Student: How does a binder cover a helical surface where greasy side chains lie among charged ones? The target is the C-terminal knotted domain of ketol-acid reductoisomerase from Pyrococcus abyssi.

Its sequence: TFKDETESDLIGEQLVLVGGLIELIKKGFEVLVELGYPPELAYFEACNEAKLIMDLIYERGFTGMLKAVSDTAKYGGLTVGPKVIDDHVKENMKKFAERVRSGEFAKEWISKADKASEVLEELMKPIEEHEIEKVGRFIRKMSGLE

The starting minibinder, of 78 residues: SYEMEIVRRIARAAYERAQDVERFIREQGDDPRLLPRLLDYLRFVLNFSAKYKNEGEIGELLRSMEAMRDEVLARLAQ

A model of the two together, with the target as the first chain:
């Protein structure tokens, strides 16, 4: 049970909560900007609105959230979502979950223990320097959060 | 201005979303768990848009969202 709990926590955060969510939001933002939309609108659509969507899911599940959005949002989400997050994405998720279950992730991380702070600083730089962070600060400042 | 146009587009999109959520909450009757979520959302948008409250469509959207906020607060006070 402790093994199952530790594995599921690592897998969940890598695939969805910390890793997957950041990459999904970041790539959605990047696509909108590359298509020529204002970065502030891209941030609102790909990142800011996700909070309300997650609140709806938290309170009423997927079905409740879907009933609380427009018919256009419902149709687009249900037809496009599975094509973007498809079986290939799921196969990648299985691959990296197995790295946790086999101990390979732990072995890799332990090998970096002496320099963990430096490793994390380098990994964080692309996020810190990403346009999404500058735009996010603007959105938060305009809304009174900063 | 660029900033005003961004605020206008965001406020409009946010109001449309708020309307769908408010409609859903009314359809659910006495489930108060979503009213605080809608309230937080409305407060975010009202704060975000406040600089342009006297500008045409933005002003109209803000007044509509303020009315919705006040109704949500009245419901929560029941």
């Amino acid at each position: 049970t402790f093994k199952d709990e530790t594995e599921s926590d690592l897998i969940g955060e890598q695939l969805v909560l910390v890793g997957g969510l950041i990459e999904l939001i970041k790539k959605g933002f990047e696509v909108l900007v590359e298509l020529g939309y204002p970065p502030e609108l891209a941030y609102f659509e790909a990142c800011n609105e996700a909070k309300l969507i997650m609140d709806l899911i938290y309170e009423r599940g997927f079905t409740g959230m879907l009933k609380a959005v427009s018919d256009t949002a419902k149709y687009g989400g249900l037809t496009v979502g599975p094509k973007v997050i498809d079986d290939h994405v799921k196969e990648n998720m299985k691959k990296f979950a197995e790295r946790v279950r086999s101990g390979e992730f732990a072995k890799e991380w332990i090998s970096k223990a002496d320099k963990a702070s430096e490793v994390l600083e380098e990994l964080m730089k692309p996020i810190e320097e990403h346009e999404i962070e500058k735009v996010g600060r603007f959105i938060r400042k305009m809304s009174g959060l900063e | 201005s660029y900033e005003m146009e961004i605020v206008r587009r965001i406020a409009r999109a946010a109001y449309e979303r708020a309307q769908d959520v408010e409609r859903f909450i009314r359809e659910q009757g006495d489930d108060p768990r979503l009213l605080p979520r809608l309230l937080d959302y409305l407060r975010f948008v009202l704060n975000f848009s406040a600089k342009y409250k006297n500008e045409g469509e933005i002003g109209e959207l803000l007044r509509s969202m303020e009315a919705m906020r006040d109704e949500v607060l009245a419901r929560l006070a029941q």

Tutor: It must shield nonpolar surface from water without burying unpaired charges. Every structure and binding effect here is inferred by computation, not measured.

Student: What happens with I10K? The binder's I10, in helix 1, rests against target F44.

Tutor: Predicted binding is greatly reduced, and no reliable pose emerges. Lysine probably cannot replace a nonpolar contact because its charge is costly to bury. The start remains the current lead.

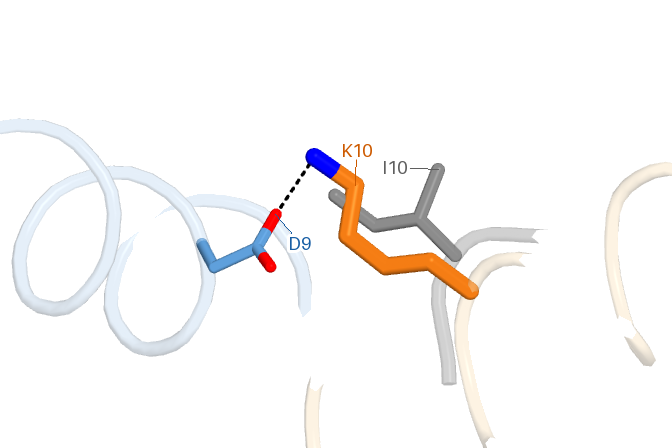
I10K near target D9, with the old binder overlaid on the new pose; close-ups show old side chains gray, new ones orange and target residues blue. The close-ups each come from a single predicted structure, whose polar contacts are dashed; the description keeps to bonds found in a majority of the models.

Student: And V21L with R33K? Binder V21 in helix 1 touches target L56, while loop residue R33 forms a salt bridge with target E59.

Tutor: Computed binding goes down. Leucine only grazes target L52 and L56, and lysine touches E59 without the bridge. Either a poorer fit or the lost charge pair could be responsible.

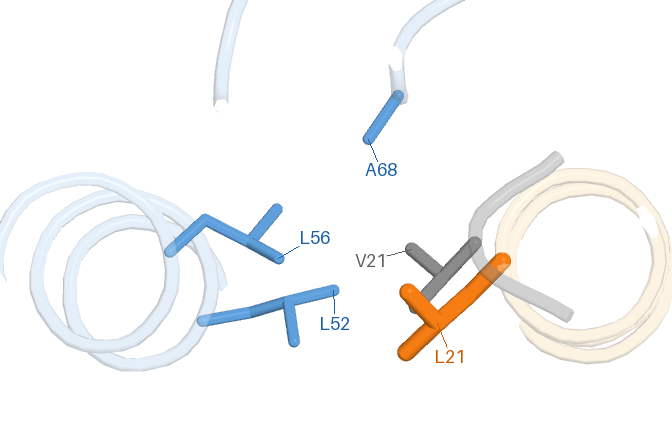
V21L with target L52, L56 and A68.

Student: What about F24Y with D40E? Binder F24 in helix 1 lies against target R60, G64, K67 and A68; D40 in helix 2 has no steady partner.

Tutor: Predicted binding is improved, and both edits enter the current lead. Tyrosine keeps the ring's contacts, while binder E40 forms a salt bridge with target K51, despite sitting near the like-charged D55. Glutamate's longer reach may help, but this trial cannot separate the edits.

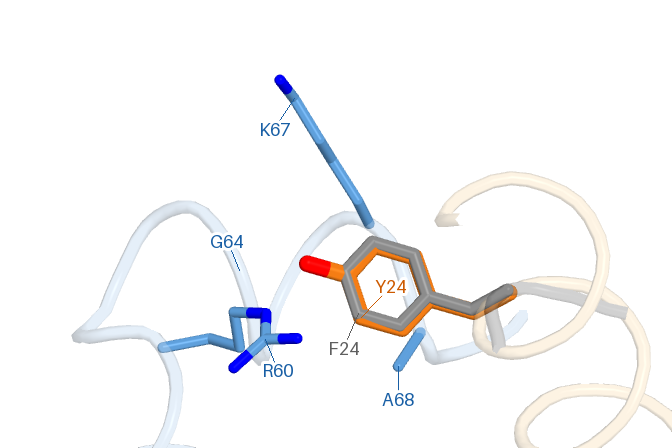
F24Y with target R60, G64, K67 and A68.

Student: How do V21M and L34Q fare? The valine meets target L56, and binder L34 in helix 2 leans on target E59 and R60.

Tutor: Computed binding goes down sharply, leaving no trustworthy pose to read contacts from. Methionine may crowd its site, or glutamine may poorly replace leucine against the carbon stems of those charged residues.

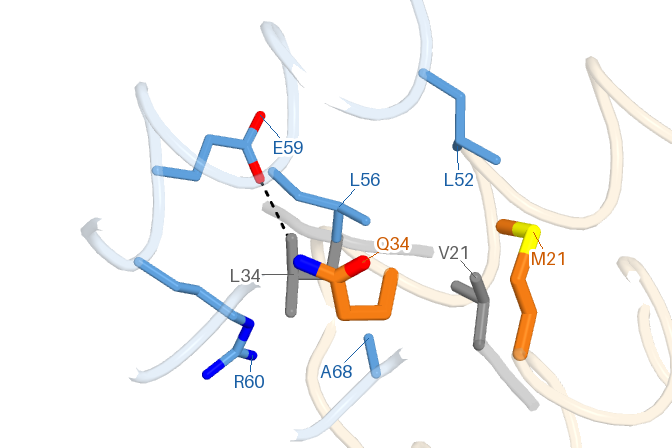
L34Q and V21M with target L52, L56, E59, R60 and A68.

Student: What of V7F with A14F, in helix 1? Binder V7 just brushes target M142, as A14 does target F44.

Tutor: There is a large reduction in predicted binding. Binder F14 settles against target F44, but F7 still hardly reaches M142. Binder Y2 loses target E40, and E3 loses target F138. Although other contacts form, the added bulk may displace the start of the helix.

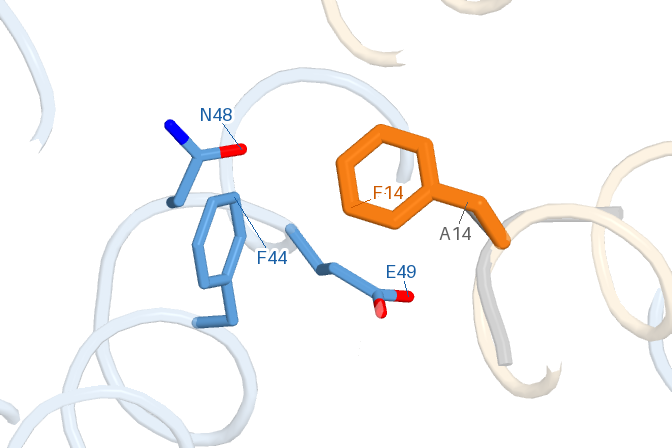
A14F with target F44, N48 and E49.

Student: Suppose V21I accompanies R33K, replacing the binder's partners for target L56 and E59?

Tutor: Computed binding goes down slightly. Isoleucine touches target L52 and L56, while lysine again lacks the bridge to E59. That shared loss may explain both R33K trials, though neither isolates it.

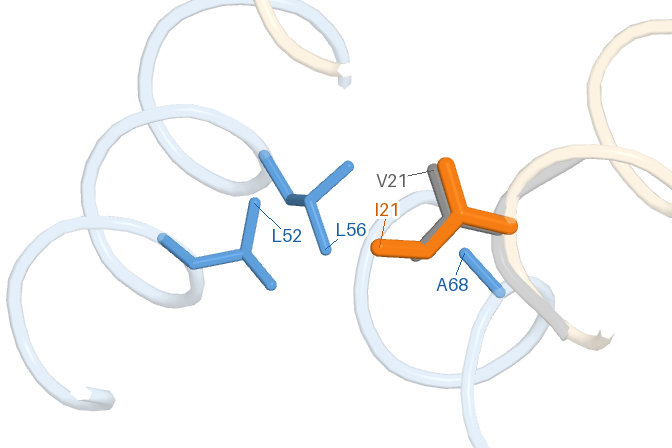
V21I with target L52, L56 and A68.

Student: And Y2R? Binder Y2, early in helix 1, touches target P38 and hydrogen-bonds to target E40.

Tutor: Predicted binding is essentially unchanged, so Y2 stays. Arginine makes a salt bridge with target E40, perhaps offsetting the lost ring contacts.

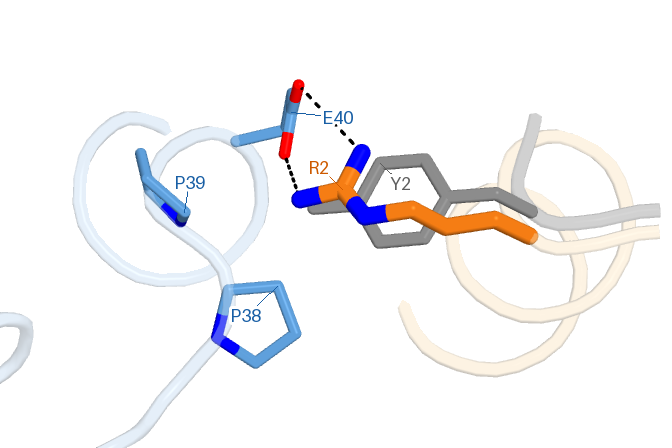
Y2R with target P38, P39 and E40.

Student: What does D20S do? Binder D20 in helix 1 meets target loop residues V69 and S70, hydrogen-bonding to the S70 backbone.

Tutor: Computed binding holds about level, and D20 is retained. Serine bonds to the backbone of target A68 and S70, suggesting that this position can do without a charge.

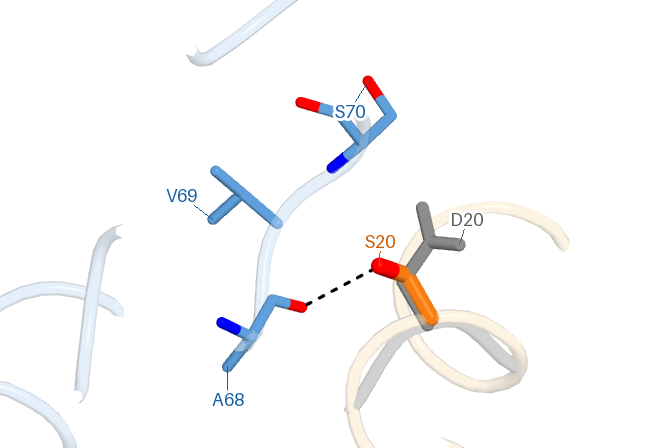
D20S with target A68, V69 and S70.

Student: How about R37I? Binder R37 in helix 2 forms salt bridges with target D55 and E59.

Tutor: Computed binding goes up, and I37 joins the current lead. Isoleucine lies against target D55, L56 and E59, while binder V21 loses L56. Exposed salt bridges often earn little because water competes for the charges, so compact nonpolar packing may be worth more here.

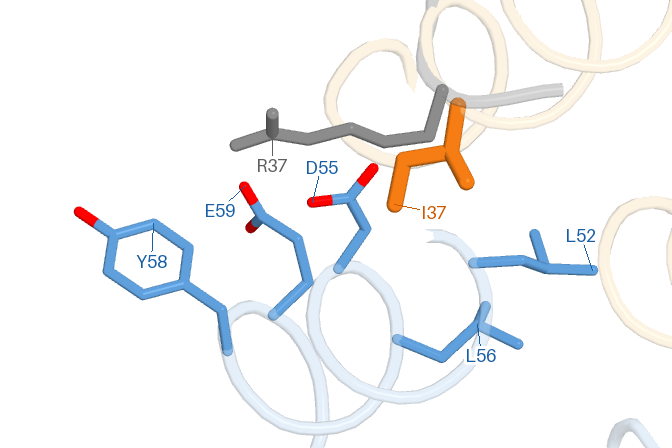
R37I with target L52, D55, L56, Y58 and E59.

Student: And R23E? Binder R23 in helix 1 now only skims target K67, A68 and V69.

Tutor: The edit leaves predicted binding about the same and is not kept. Glutamate finds no steady partner, which suggests a peripheral position. Binder E40 also loses its bridge to target K51, with no evident net cost.

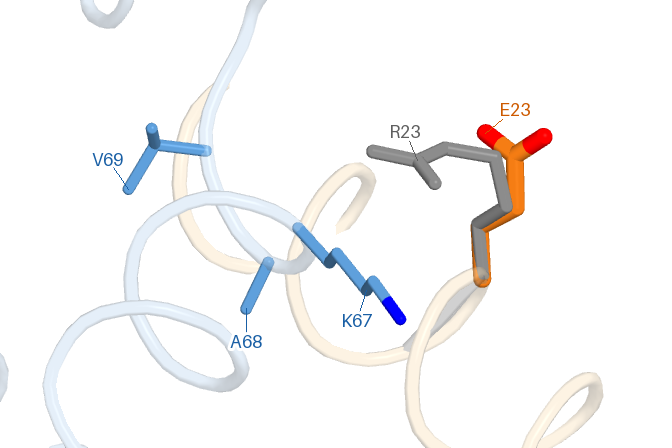
R23E with target K67, A68 and V69.

Student: What if Y24F restores the original ring? Binder Y24 covers target R60, G64, K67 and A68.

Tutor: Predicted binding is practically unchanged, and Y24 stays. Phenylalanine touches the same residues, so the hydroxyl seems dispensable. That points to D40E for the earlier gain, although the design has since acquired I37.

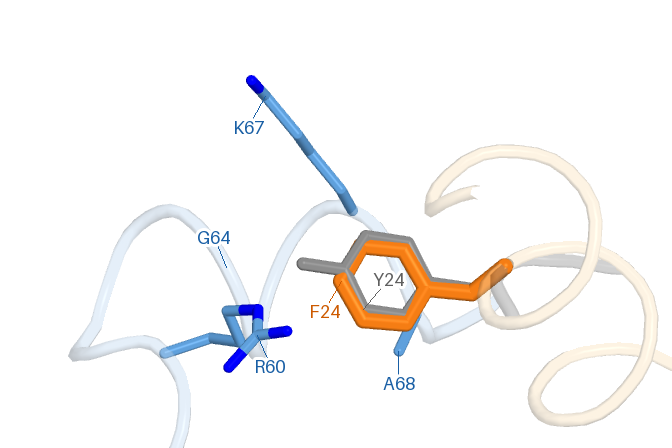
Y24F with target R60, G64, K67 and A68.

Student: What about I10Y with F44Q? Binder I10 touches target L41 and F44. The binder's own F44, in helix 2, meets target F44, N48, I139 and S143.

Tutor: Predicted binding is slightly reduced. Tyrosine keeps target F44 and hydrogen-bonds to E49, while glutamine merely grazes target K51. The bridge from binder E40 disappears too. Lost packing may matter, but either edit could be the cause.

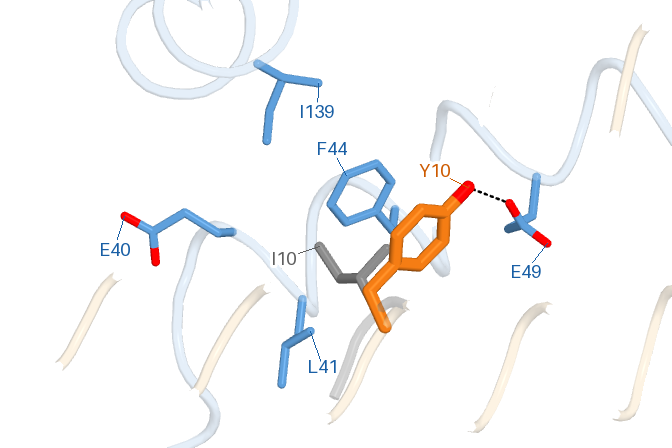
I10Y with target E40, L41, F44, E49 and I139.

Student: And E40Q with N47Y, in helix 2? Binder E40 pairs with target K51, and N47 touches target S143.

Tutor: Together they send computed binding down. Glutamine holds K51 by a hydrogen bond, tyrosine reaches target S143 and G144, and binder I37 loses target L56. The missing charge or the larger ring could account for it.

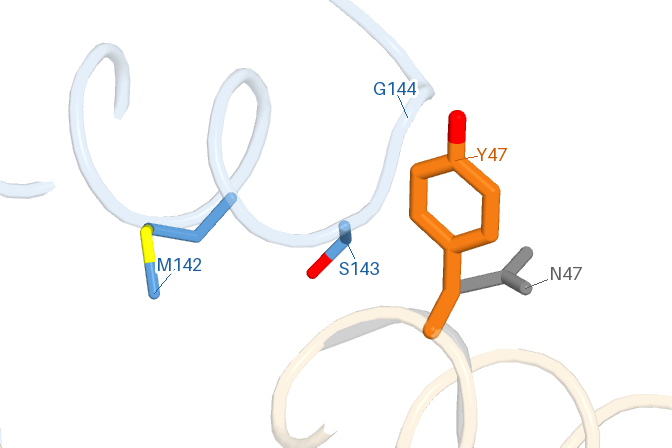
N47Y with target M142, S143 and G144.

Student: What does F44Q do alone, replacing the binder's ring against target F44, N48, I139 and S143?

Tutor: Computed binding scarcely moves, and the current lead keeps phenylalanine. Glutamine hydrogen-bonds to target N48, possibly compensating for the packing. The earlier slight loss therefore probably involves I10Y, alone or in combination.

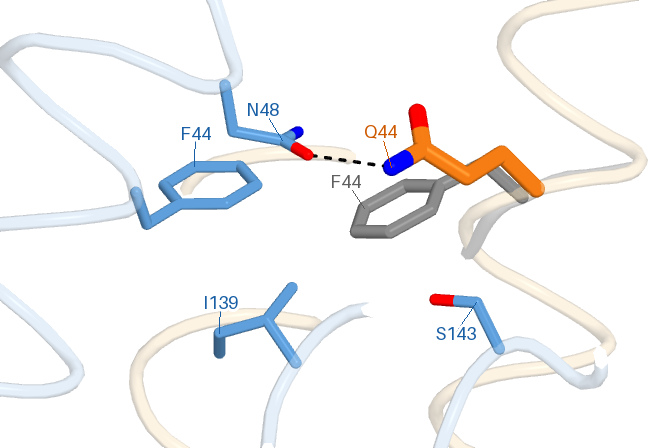
F44Q with target F44, N48, I139 and S143.

Student: How does R9M fare? Binder R9 in helix 1 rests on target L41.

Tutor: Predicted binding is slightly improved, making this the current lead. Methionine also touches L41, and binder R23 gains a hydrogen bond to the backbone of target K67. An uncharged, greasy side chain plausibly suits the leucine better.

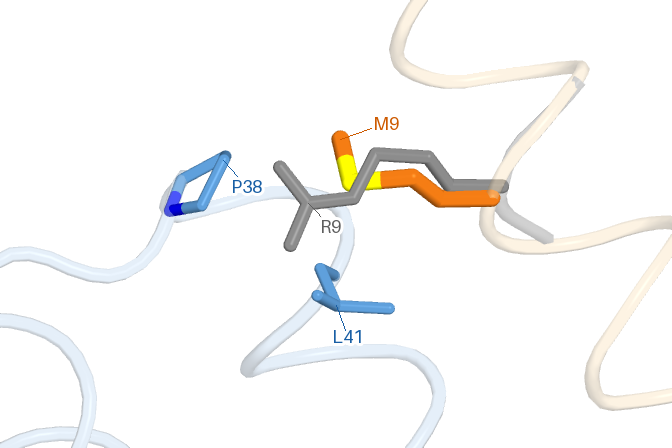
R9M with target P38 and L41.

Student: Which design ranks highest overall?

Tutor: The one carrying R9M, F24Y, R37I and D40E. Its predicted binding is greatly improved over the start, and its interface is modelled with confidence.

Its sequence: SYEMEIVRMIARAAYERAQDVERYIREQGDDPRLLPILLEYLRFVLNFSAKYKNEGEIGELLRSMEAMRDEVLARLAQ

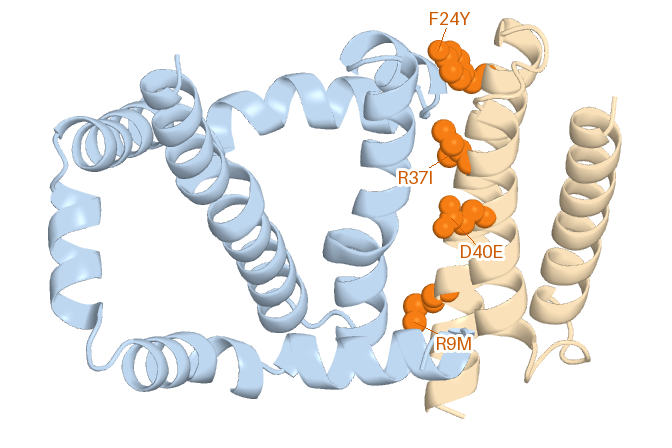
The whole final complex, with the target pale blue, the binder pale orange and side chains that differ from the start as orange spheres.

Student: So what does this target want from a binder?

Tutor: The predictions favor nonpolar side chains at binder positions 9 and 10, against target L41 and F44, and a compact one at 37, against L56 and its acidic neighbours. Either phenylalanine or tyrosine serves at binder 24, along target R60 to A68. Among the binder's charges, they tentatively favor glutamate at 40 near target K51 and arginine at 33 near target E59.

Binder R17 and Y41 engage target E49 and L52, and binder F48 covers target I139 and M142, though no trial tests them. Binder positions 2, 20, 23 and 44 tolerate the polar alternatives tried.

The predictions disfavor lysine at binder 10, paired bulky rings at 7 and 14, and V21M with L34Q most strongly, and E40Q with N47Y less so. Keeping V21 and L34 is the cautious choice, since neither is ever edited alone.